# A minibinder against a head decoration protein

The target was a head decoration protein from the Terrabacteria group: MAENLYSKIGEVKLDNLIADSIVPVLVKGITLEKGQGVLKRGTVLGIVTATGLAKVVDSSKTDGTENADCILADDVDTGDGSATTDFPAQAYISGCFNRNALIFGGTDTVEKHETRLRELGIFLKDNIAY

The starting design was a 79-residue minibinder: SMSRESMQLMMEIFEMIGQMIKHGMVEDEEMLDRMMKNNLERNLRFMRQQGDSEEAKEFARREFAIMGEEFLAMYRALQ

The site combined strands carrying the target's Leu26, Ile93 and Phe123, a loop running from Ile22 to Pro24, and a helical stretch around Arg118, Glu119 and Leu120. The binder met it with helix 1, helix 2 and the loop between them. Nothing was measured here, and every structure and outcome came from prediction. Each mutant was made from the best design so far, the baseline, and compared with it.

## The face of helix 2

The Arg42Lys variant was predicted to bind far less tightly than the baseline. The binder's Arg42 had hydrogen-bonded to the backbone of the target's Asp69, Ile93 and Leu120, while resting against the latter two. With lysine, no reliable bound arrangement emerged. Lysine kept the charge, so what mattered was probably arginine's broad guanidinium group, which can donate hydrogen bonds in several directions.

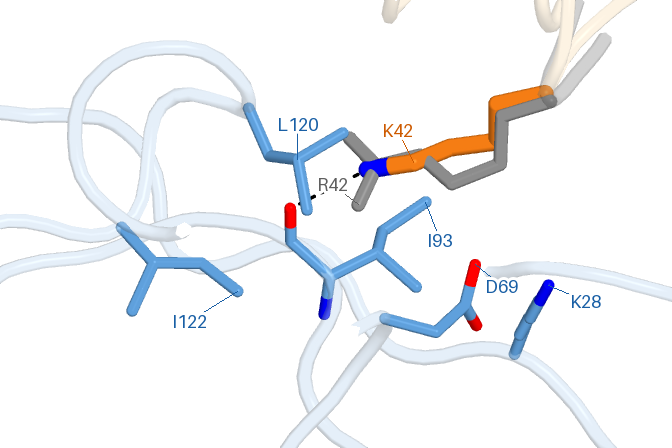
Arg42Lys near the target's Asp69, Ile93 and Leu120, with the old side chain gray, the new one orange and target residues blue. Each close-up shows one of several predicted models, with close polar atoms joined by dashes; some don't hold up in repeat predictions, and the text doesn't count them.

It seemed that Arg34Lys left predicted affinity where it was. Lysine, like arginine, lay against the target's Glu119 and formed a salt bridge with it. A positive charge on a long stem apparently served here in either form. The baseline stood.

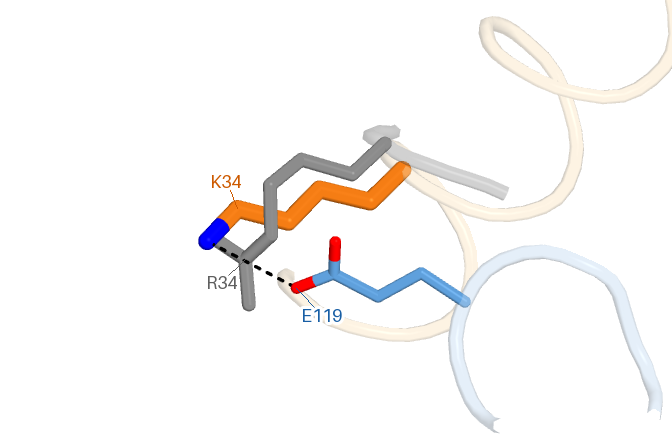
Arg34Lys beside the target's Glu119.

As for Arg42Met, the mutant was expected to bind much more loosely, and it too could not be placed on the target with confidence. Methionine offers a long, greasy chain but cannot donate the hydrogen bonds arginine made to the target's backbone. Together with the lysine result, this suggested that neither packing nor charge alone was enough.

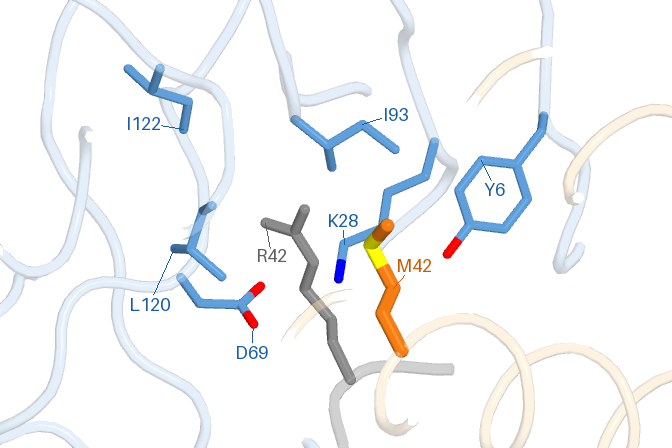
Arg42Met among the target's Lys28, Asp69, Ile93 and Leu120.

Phe46Val was evaluated for its effect on predicted binding, and the call was neutral. The binder's ring had only grazed the target's Leu5, and valine made no lasting contact. In this baseline there seemed little to lose, and phenylalanine stayed.

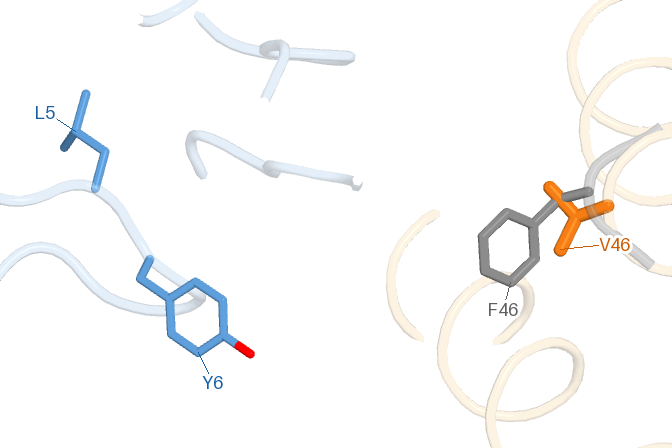
Phe46Val near the target's Leu5 and Tyr6.

## Helix 1 and the connecting loop

The Glu5Trp variant was predicted to bind about as tightly as the baseline. Early in helix 1, the binder's Glu5 had leaned on the target's Leu5 and made a backbone hydrogen bond with Tyr6. Tryptophan, for all its surface, found no stable partner. Those contacts near the target's N-terminus evidently counted for little, and the change was not kept.

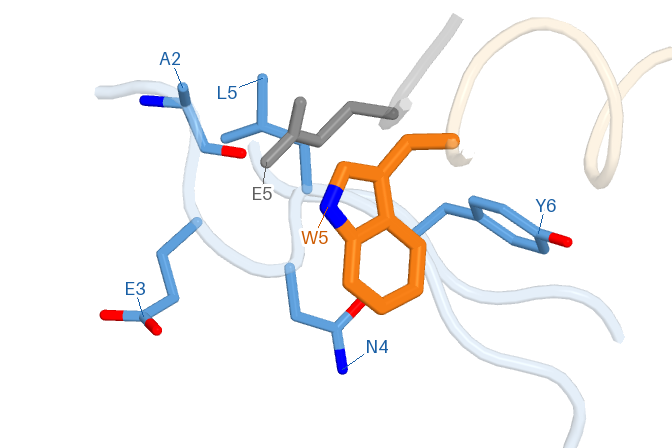
Glu5Trp beside the target's N-terminal residues, including Leu5 and Tyr6.

Glu27Gln appeared to leave computed affinity unchanged. This residue in the binder's loop had formed a salt bridge with the target's Arg118, which the uncharged glutamine merely brushed. Exposed ion pairs compete with water and often add little, which may explain the indifference. Glutamate remained.

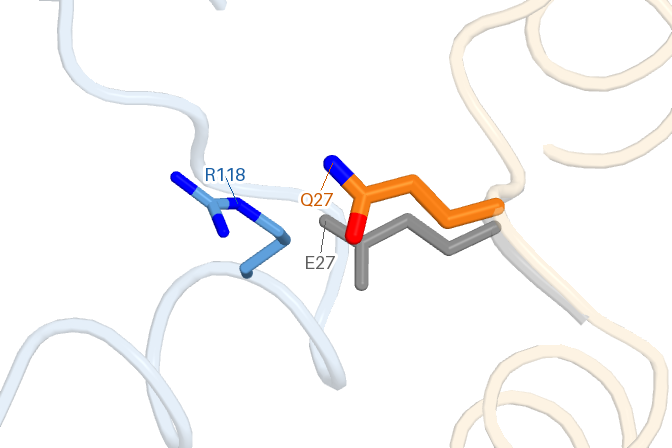
Glu27Gln next to the target's Arg118.

With Gln8Gly, modelled binding was much like the baseline's. Removing the side chain ended its contact with the target's Tyr6, and glycine also tends to loosen a helix, yet neither registered. This again suggested that the start of helix 1 carried little load. The change was set aside.

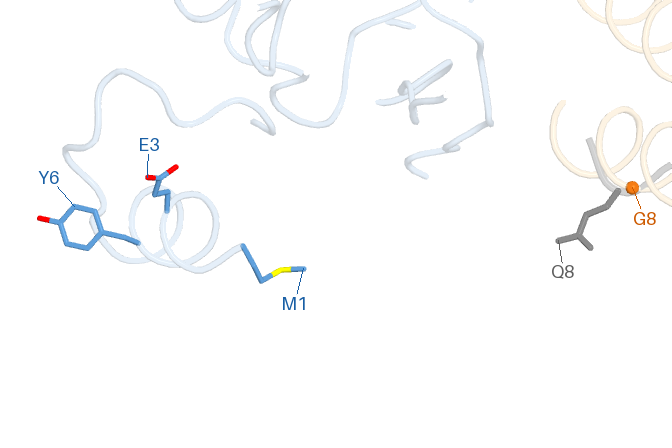
Gln8Gly near the target's Met1, Glu3 and Tyr6.

## Around the target's Ile93 and Phe123

Asn43His was assessed for predicted binding, and the call was favorable. Neither asparagine nor histidine at this helix 2 position kept in contact with the target, so direct contacts did not explain it. Elsewhere, the binder's Leu9 came to rest on the target's Ile93, while its Asn38 and Asn39 gained hydrogen bonds to the target's Glu119, the latter through the backbone. Histidine may have adjusted how the helices sat. This mutant became the baseline.

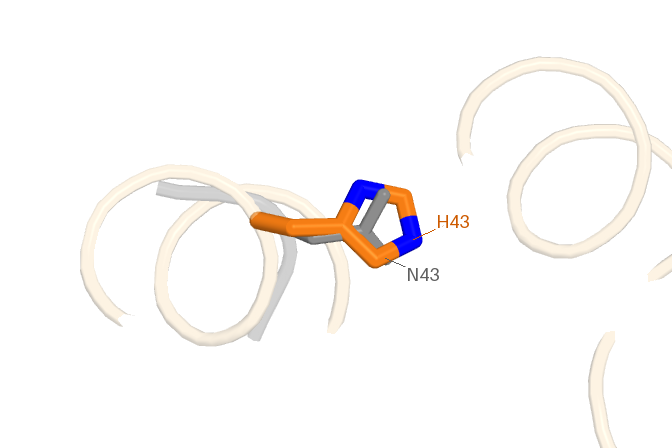
Asn43His, with no target residue close enough to be drawn.

The Met25Phe variant was predicted to bind more tightly than that new baseline. In the binder's loop, methionine had covered the target's Val23 and Phe123; phenylalanine kept both and reached Ile22 and Cys96 too. A broad, rigid ring plausibly filled this hydrophobic patch better.

Other contacts shifted as well. The binder's Ile13 met the target's Ile93, its Met16 met Pro24, and its Glu27 paired again with Arg118. Meanwhile the binder's Glu5, Gln8 and Leu9 lost their contacts with the target's Leu5 or Tyr6. The change was carried forward alongside His43.

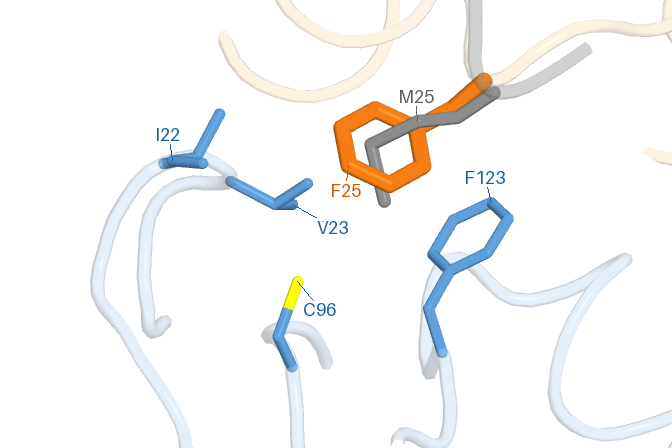
Met25Phe against the target's Ile22, Val23, Cys96 and Phe123.

## The far end of helix 2

It seemed that Arg48Asn made no real difference to expected affinity. The binder's arginine had just skimmed the target's Thr49, and the shorter asparagine held no contact. The position looked peripheral, and the baseline was retained.

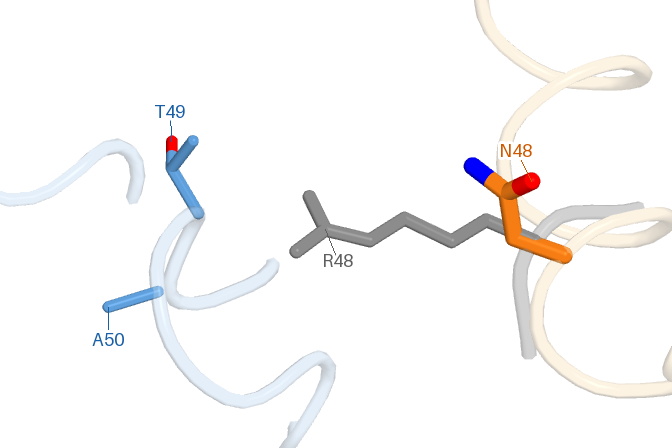
Arg48Asn near the target's Thr49 and Ala50.

As for Phe46Val, tried on the current baseline, the mutant was predicted to bind more loosely. The binder's Phe46 now lay against the target's Lys28, whose long aliphatic stem suits an aromatic ring, and valine scarcely reached it. The binder's Leu9 and Ile13 also lost hold of the target's Ile93. The ring seemed to have acquired a role it lacked when the same change was neutral, and it was kept.

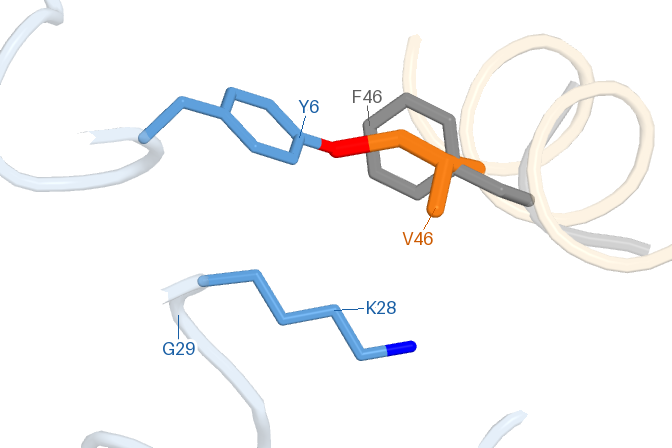
Phe46Val near the target's Tyr6, Lys28 and Gly29.

## The hydrophobic patch and its polar surroundings

Met20Val was evaluated for its effect on modelled binding, and the call was favorable. In helix 1, methionine had touched the target's Val23, Gly121 and Phe123; valine gave up Gly121 but kept the others. The binder's Met16 then extended its contacts to the target's Val23 and Leu26, although its Gln49 lost a hydrogen bond to the backbone of the target's Gly52. A smaller side chain may have let helix 1 settle more snugly. Val20 joined the baseline.

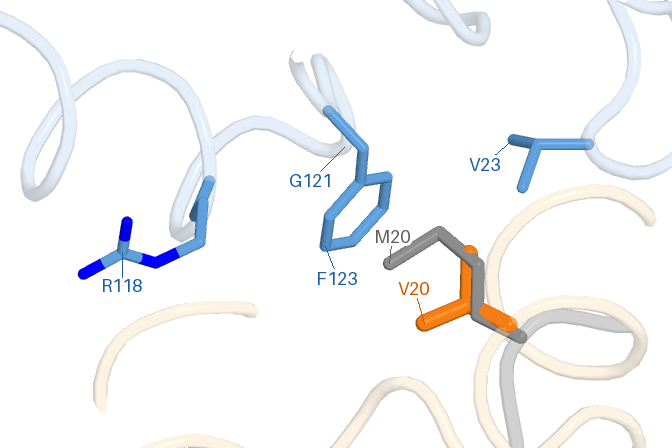
Met20Val beside the target's Val23, Gly121 and Phe123.

The Asn39Ile variant was predicted to bind about as tightly as the baseline. The binder's asparagine had both touched the target's Leu120 and hydrogen-bonded to its backbone, and isoleucine kept only the packing. Either the bond was worth little or a more hydrophobic contact made up for it. Asparagine stayed.

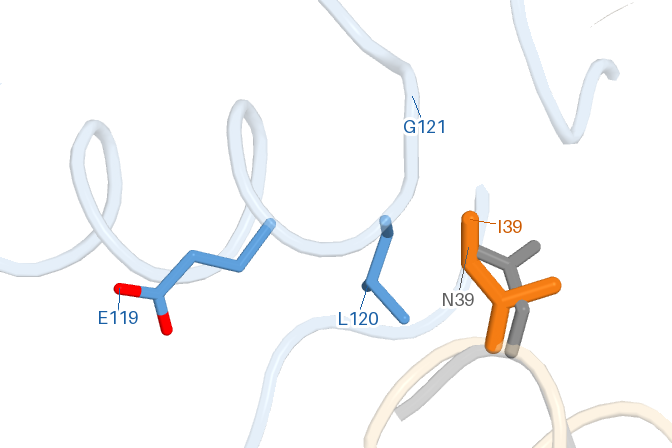
Asn39Ile beside the target's Glu119, Leu120 and Gly121.

Arg34Lys, on this baseline, again seemed to leave computed affinity where it was. The contact and salt bridge with the target's Glu119 survived, and the binder's Gln49 regained its bond to the backbone of the target's Gly52, to no evident benefit. Arginine was retained.

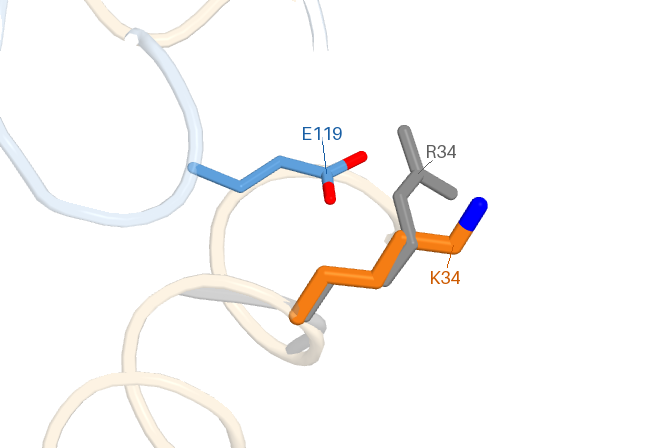
Arg34Lys and the target's Glu119.

With Arg45Gln, the binder was expected to hold the target just as the baseline did. Its arginine had formed a salt bridge with the target's Asp69 but also sat near the target's positively charged Arg116. Glutamine gave up both attraction and repulsion and rested on the target's Ile47. The effects may have cancelled, and the change was not adopted.

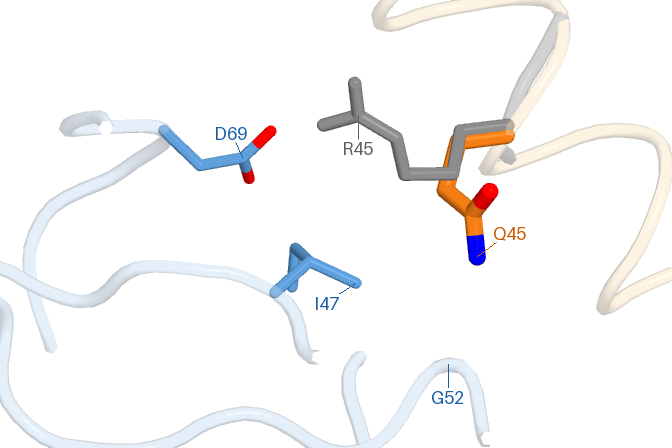
Arg45Gln near the target's Ile47, Gly52 and Asp69.

Gln49His was assessed for predicted binding, and the call was neutral. The binder's glutamine had lightly touched the target's Gly29, Ile30 and Thr31, whereas histidine hydrogen-bonded to Thr31. A bond at the rim may simply replace one to water. The baseline stood.

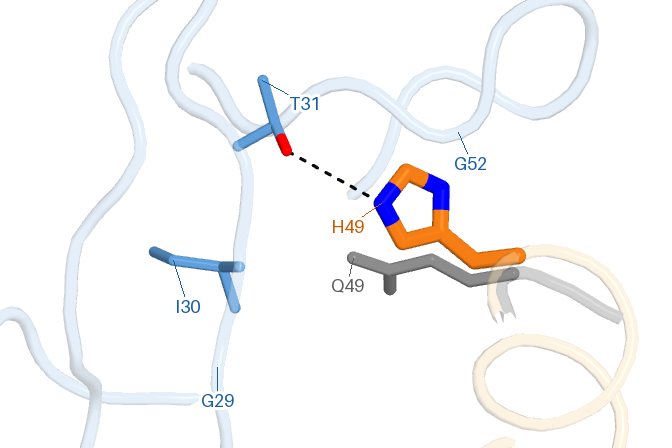
Gln49His along the target's Gly29, Ile30 and Thr31.

The Val20Ser variant was predicted to bind about as tightly as the baseline. Serine still touched the target's Phe123 but no longer Val23. The binder's Met31 also lost contact with the target's Phe123, while its Gln49 recovered the bond to the target's Gly52 backbone. Since a small polar residue matched valine, the earlier gain probably owed more to shedding methionine's bulk than to valine's hydrophobicity. Valine remained.

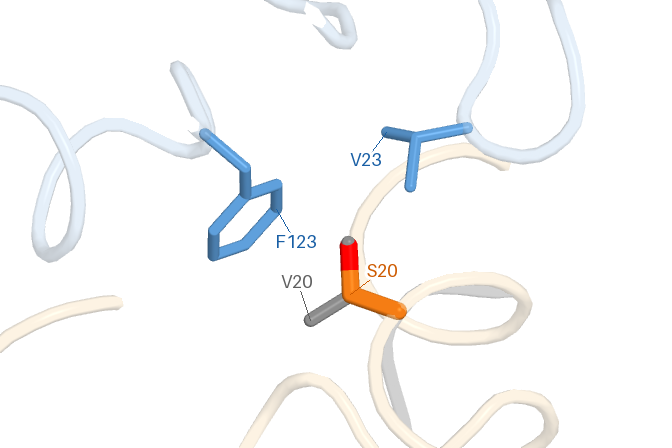
Val20Ser beside the target's Val23 and Phe123.

## The whole interface

The best design carried Met20Val, Met25Phe and Asn43His. It was predicted to bind far better than the starting design, with a confidently modelled interface.

Its sequence was: SMSRESMQLMMEIFEMIGQVIKHGFVEDEEMLDRMMKNNLERHLRFMRQQGDSEEAKEFARREFAIMGEEFLAMYRALQ

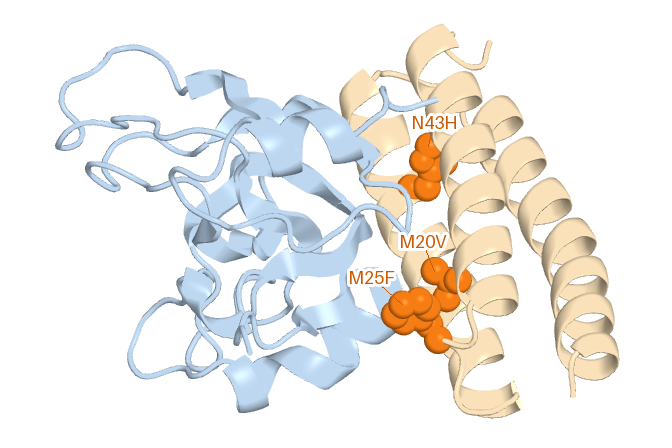
The final complex, with the target pale blue, the binder pale orange and the side chains that differ from the start as orange spheres.

The predictions favored, above all, arginine at binder position 42, hydrogen-bonding to the backbone of the target's Asp69, Ile93 and Leu120. Lysine and methionine were both replacements to avoid. They also favored an aromatic ring at binder position 25 over the target's Ile22, Val23, Cys96 and Phe123, with a small residue at position 20 in preference to methionine. Histidine at 43 helped, apparently indirectly. Once the binder's Phe46 rested on the target's Lys28, shrinking it to valine was unfavorable.

Around these, the binder's Leu9 and Ile13 covered the target's Ile93, and its Met16 spanned the surface from Val23 and Leu26 to Gly121, though none of these binder positions was varied. Position 34 accepted either arginine or lysine opposite the target's Glu119, and the changes tried at binder positions 5, 8, 27, 39, 45, 48 and 49 made little predicted difference. On this target, the predictions favored an arginine anchor and well-sized hydrophobic packing over adjustments to the polar rim.